# Designing a minibinder against a Vibrio serine/threonine kinase

The target was a non-specific serine/threonine protein kinase from Vibrio, or possibly one domain of it.

Target sequence: MTNRQCRHFGSTYSSSLDASREASEDLQHFCTRVGISNELAAQLELCVVEMVNNAFIHAYKEQEGQPIELQCEIRTDDSQSVLLMKISDFGSLMPQQELERKLANEFLEPDPEDETTWATSGRGFIIVSSLMDKVELTSEQTKNTFLMVKALEEQALAV

Starting binder: NKTFEELIKEYKELKDAGYDEDYRENYIKKLVEFYLEFQKMGSEESKEVAELIKEEIFELAKEN

This is the structural model for those sequences.
């Protein structure tokens, strides 16, 4: 029963250029509390910053004062632990084709002789797609939620 | 067992090669790798470098 709150974290930030800093600080506090290694915590921070900035810049079109929600949870099932991170906004929906491109875009090395590799390179969710094990988008009516999943090894939870 | 001096030398080689917009994605991936290496070192000096790298990563990530 003790420290059940320790395995969950949720907060809402007001959209702005500073929102990612606030979310990063809260994420680092959560990681320390639950024993996530500094190495993994650094990776999670980059992912949270990328998705919080995505909400502000693209979903809200740089409109300030709108809600960005972050939820983090560690689930353990049959001695397997995963980290779930959800970032939600109420801004413009991303077209499904664009999302699939940003998430499924394998980072082909740009080829100077093949211009088709130039325009799509560097526009995806570079950090999240390279560091997370799974990313899903769900959209319900007015809410967009990005679910990020990372499998935890026993040593990633040790200090 | 890289030292701070070895890692900073490698990072400076990346910076000397320069940013090329046609290879933006690869450049950002390399910055992420250096960020994580400097964070892993854990010293105050390496963490200061890591913060500068993080700022550059997200400045580049904002460009359209």

All structures and binding outcomes here were computed, with no affinity measurements behind them.

## E to S at position 25, K to R at position 29

The first mutant swapped E to S at position 25 and K to R at position 29, and came out far behind the starting template in the prediction. In the binder's second helix, E25 had rested against target G122 and I126, and K29 against I126. The mutant could not be placed reliably. Serine may have been too short to cover this patch, but neither swap was tested alone.

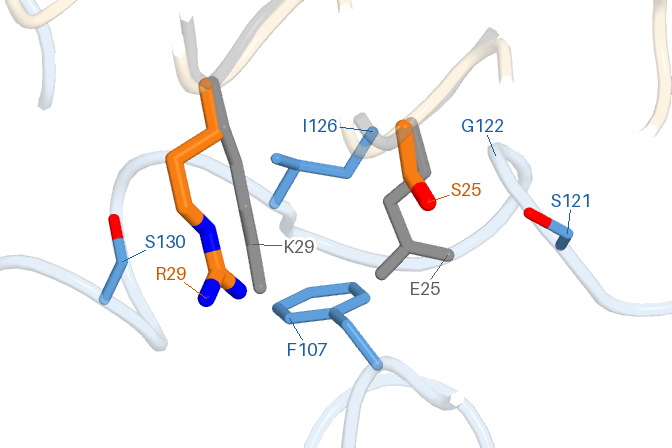
E to S at position 25 and K to R at position 29, overlaid on the template's pose, with old side chains gray, new ones orange and target residues, including G122 and I126, blue. Only one of the repeated predictions is pictured each time, with dashes for its possible hydrogen bonds; a bond that most other predictions lack is treated as absent in the text.

## F to L at position 58, N to M at position 64

Swapping F to L at position 58 and N to M at position 64 gave much weaker predicted binding. From the binder's third helix, F58 had spanned target L46, V49, E50 and I127, whereas the terminal N64 only grazed target H58 and R123. No dependable pose emerged. Losing the broad aromatic ring was a plausible cause, though the pairing left that unproven.

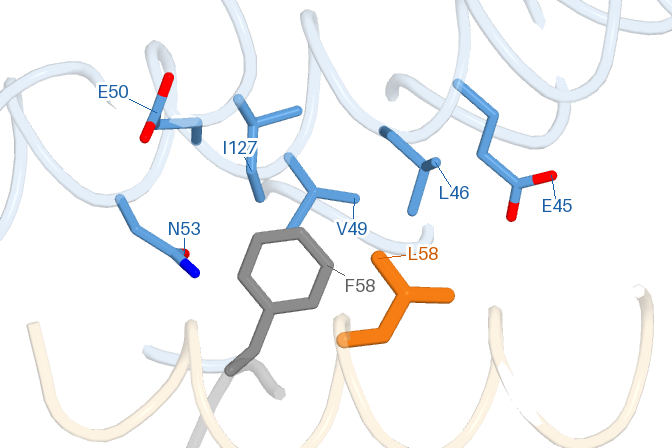
F to L at position 58, with target L46, V49, E50 and I127.

## K to R at position 40

K to R at position 40 put the mutant far behind in the prediction. The lysine, in the binder's second helix, had hardly reached target E39, and arginine formed a salt bridge with it. However, binder L36 lost target A42, and binder F58 lost target E50. The new charge pair apparently did not repay the disturbed packing.

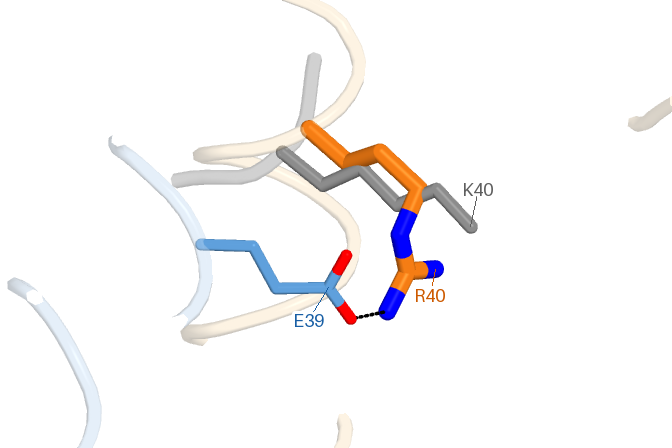
K to R at position 40, with target E39.

## L to H at position 36, K to R at position 40

A mutant combining L to H at position 36 with K to R at position 40 was predicted to bind far more weakly. Binder L36 had lain against target A42 and Q43, with K40 near target E39, but the mutant's placement was uncertain. Since the arginine alone had already been costly, histidine's share could not be judged.

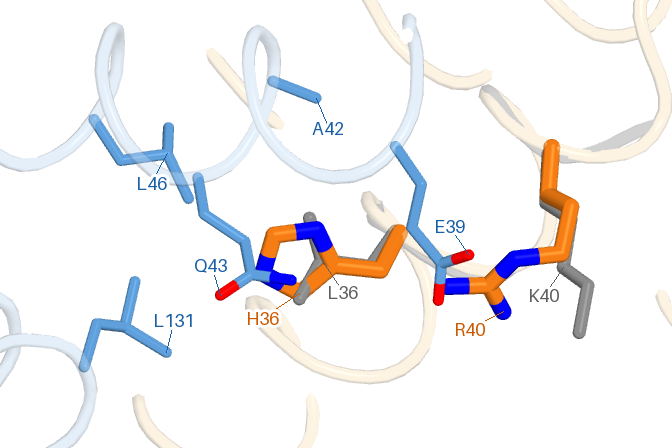
L to H at position 36 and K to R at position 40, overlaid on the template's pose, with target E39, A42 and Q43.

## Y to R at position 35, K to Y at position 40

With Y to R at position 35 and K to Y at position 40, predicted binding fell sharply. Binder Y35 had covered target A42 and L46, while K40 only brushed target E39. The mutant had no convincing pose. A charged side chain may have suited that nonpolar patch poorly, although either swap could have been responsible.

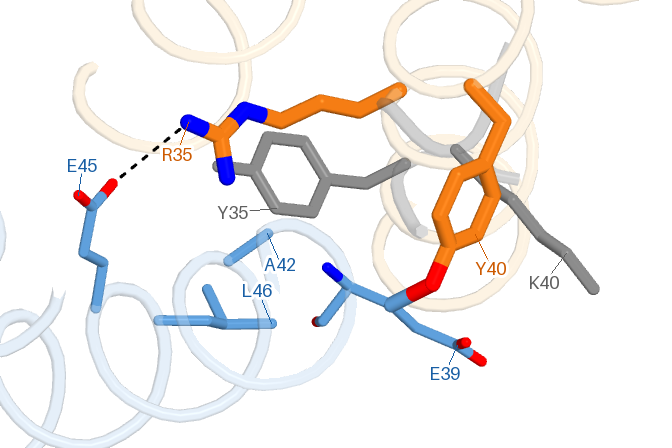
Y to R at position 35 and K to Y at position 40, with target E39, A42 and L46.

## D to M at position 22, Y to V at position 23

Two loop swaps, D to M at position 22 and Y to V at position 23, came out behind in the prediction. Binder D22 had skimmed target P110 and S121, and methionine settled against target P112 and W118. Valine kept tyrosine's contact with target P110. Its smaller surface may have offset the gain, but the contacts gave no clear explanation.

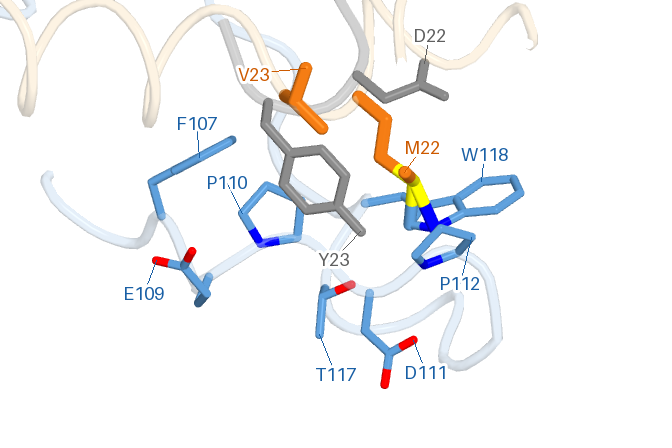
D to M at position 22 and Y to V at position 23, with target P110, P112 and W118.

## Y to V at position 35

Much weaker binding was predicted for Y to V at position 35. Without the binder's ring over target A42 and L46, no reliable arrangement was found. Valine is nonpolar but short and branched near the backbone, so this site probably needed reach or a flat face as well as hydrophobicity.

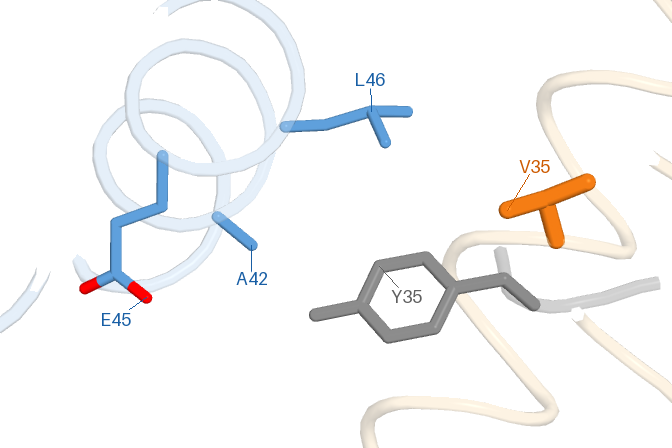
Y to V at position 35, with target A42, E45 and L46.

## K to R at position 54

The mutant with K to R at position 54 trailed the template in the prediction. In the binder's third helix, lysine had made a salt bridge to target E45 and leaned on target L46. Arginine kept the charge but only grazed those residues and V49, suggesting that shape mattered too. Elsewhere, binder N64 gained contact with target R123, while binder R24 lost its hydrogen bond to the backbone of target G122.

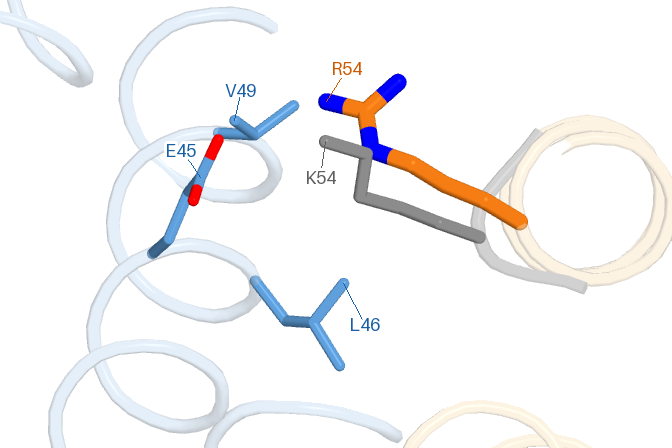
K to R at position 54, with target E45, L46 and V49.

## I to Q at position 28

Changing I to Q at position 28 greatly weakened predicted binding. Isoleucine, in the binder's second helix, had met target I126, and the glutamine mutant could not be positioned with confidence. A polar amide was presumably a poor replacement in a contact between two hydrocarbon side chains.

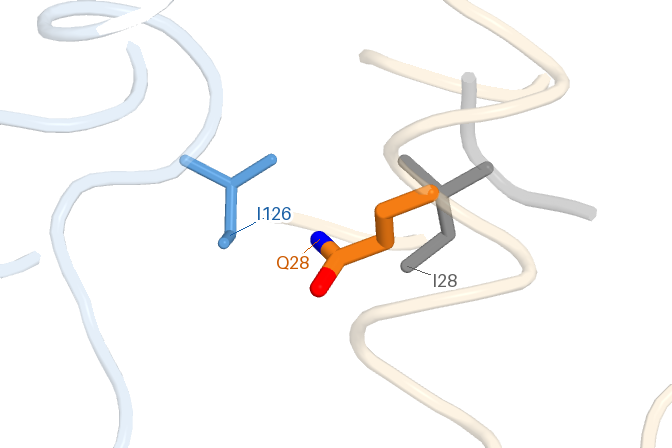
I to Q at position 28, with target I126.

## N to Y at position 64

N to Y at position 64 came out behind in the prediction. Like asparagine, tyrosine made only glancing contact with target H58 and R123, and it also brushed G124. Binder R24 again lost its hydrogen bond to target G122. The ring seemed to add bulk without finding a surface to settle on.

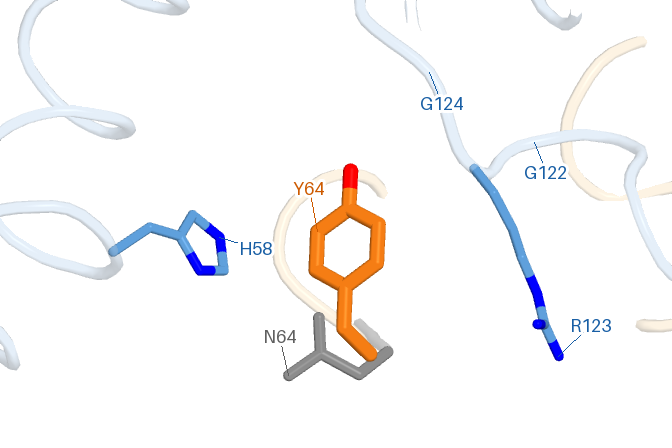
N to Y at position 64, with target H58, R123 and G124.

## L to Y at position 36

The swap of L to Y at position 36 left the mutant far behind in the prediction. Leucine had fitted against target A42 and Q43, whereas tyrosine yielded no trustworthy pose. The site may have had little room for a rigid ring, which would also be consistent with the histidine mutant.

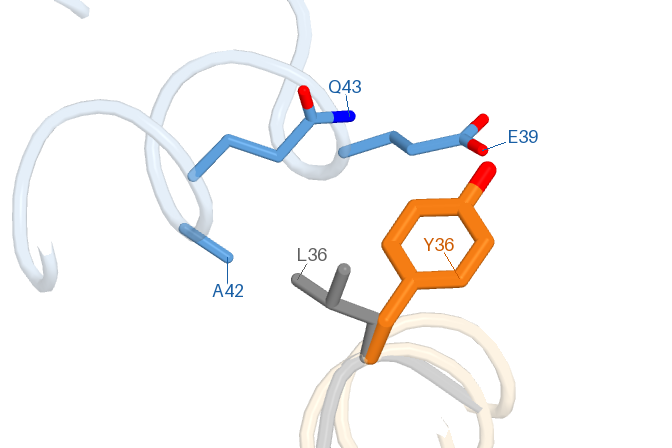
L to Y at position 36, overlaid on the template's pose, with target E39, A42 and Q43.

## A to I at position 61

The mutant with A to I at position 61 was predicted to bind more tightly. Alanine, in the binder's third helix, had made no consistent contact. Isoleucine reached target I127, which binder F58 already touched, and so probably extended an existing hydrophobic cluster. This mutant became the template.

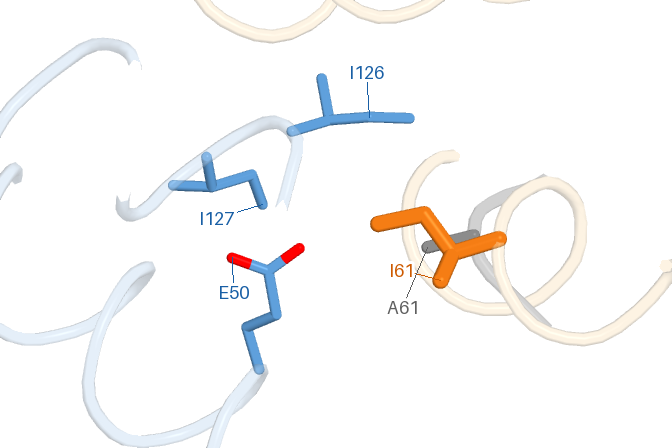
A to I at position 61, with target E50, I126 and I127.

## D to F at position 22

On the new template, D to F at position 22 weakened predicted binding. Binder D22 had rested on target W118 here, and phenylalanine spread across target P110, D111, P112 and W118. The pose shifted: binder R24 met target R123, and binder E25 and K29 formed hydrogen bonds to the target's G124 backbone and S130, respectively. Meanwhile, binder V32 lost target L46, and binder L36 and Q39 lost target A42. The gains apparently came at the expense of more valuable helix packing.

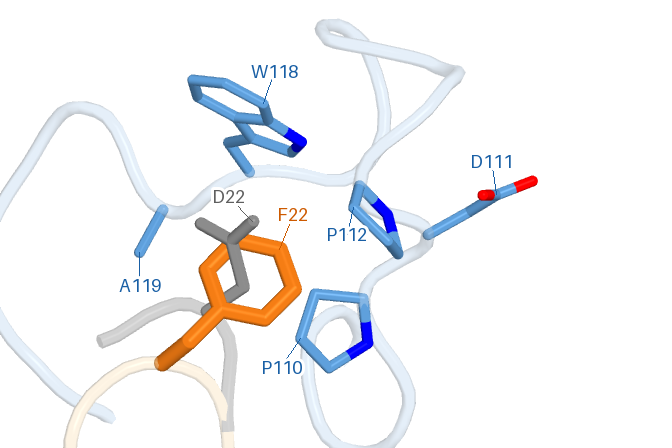
D to F at position 22, with target P110, D111, P112 and W118.

## F to L at position 34, N to M at position 64

Together, F to L at position 34 and N to M at position 64 came out ahead in the prediction. Binder position 34 had no lasting target contact before or after. N64 had none in this template either, but methionine lay against target I126. That flexible, nonpolar side chain offered a plausible explanation, although an effect of L34 within the binder could not be excluded. Both swaps joined I61 in the template.

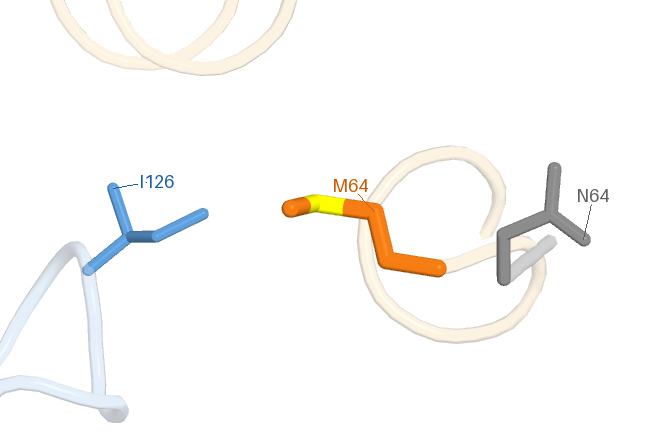
N to M at position 64, with target I126.

## K to L at position 62

K to L at position 62 fell behind this template in the prediction. Lysine had only brushed target I57, while leucine sat against target N53 and I57, and the pose shifted. A closer local fit may have compromised the seating of the rest of the binder.

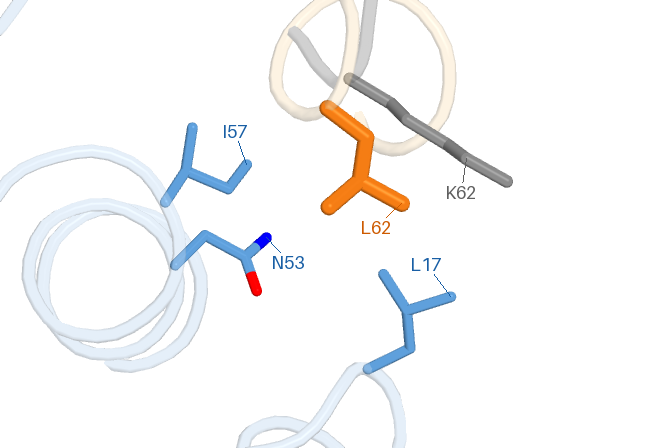
K to L at position 62, with the old binder overlaid on the new pose beside target L17, N53 and I57.

## R to F at position 24

With R to F at position 24, the binder was predicted to bind far more weakly. Arginine had no persistent target contact in this template, nor did phenylalanine, yet the mutant adopted a different pose. Direct contacts did not explain the result.

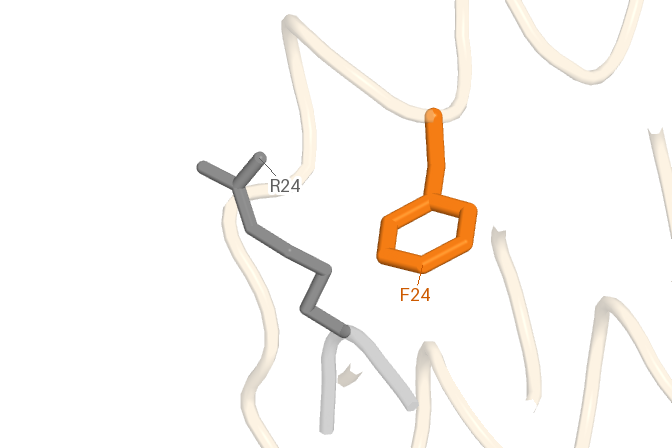
R to F at position 24, with the old binder overlaid on the new pose and no target residue near enough to draw.

## The resulting design and the target's preferences

The best design carried F to L at position 34, A to I at position 61 and N to M at position 64. It came out far ahead of the start in the prediction, with a confidently modelled interface.

Final binder: NKTFEELIKEYKELKDAGYDEDYRENYIKKLVELYLEFQKMGSEESKEVAELIKEEIFELIKEM

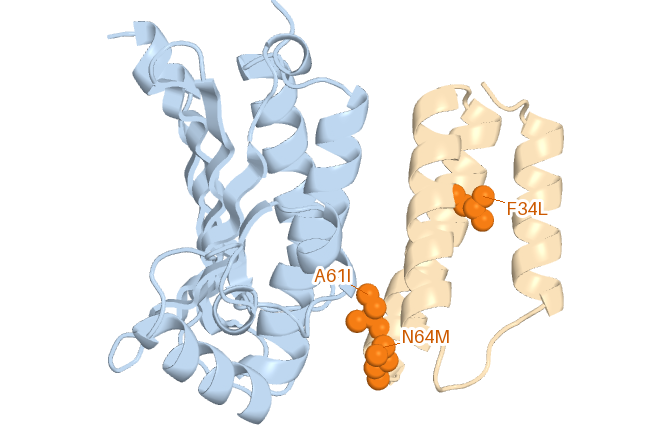
The whole final complex, with the target pale blue, the binder pale orange and side chains that differ from the start as orange spheres.

The predictions favored a binder whose second and third helices covered the target's nonpolar surface around A42, L46, I126 and I127. On the second helix, that meant a hydrophobic I28, flanked by the long E25 and K29, against target I126. Binder V32 bridged target L46 and I127, the aromatic Y35 covered L46, and the aliphatic L36 joined Q39 at target A42. On the third helix, lysine was preferred to arginine at 54, opposite target E45, and the F58 ring spanned the middle of the site. Larger nonpolar side chains suited the binder's end: isoleucine at 61 against target I127 and, less certainly, methionine at 64 against target I126.

The predictions disfavored a polar amide at binder position 28, a short side chain at 35, a ring at 24, 36 or 64, and arginine at 40. Extra contacts from positions 22 and 62 did not pay off either. What they rewarded was added hydrophobic contact beside the existing cluster, with the main helix packing kept in place.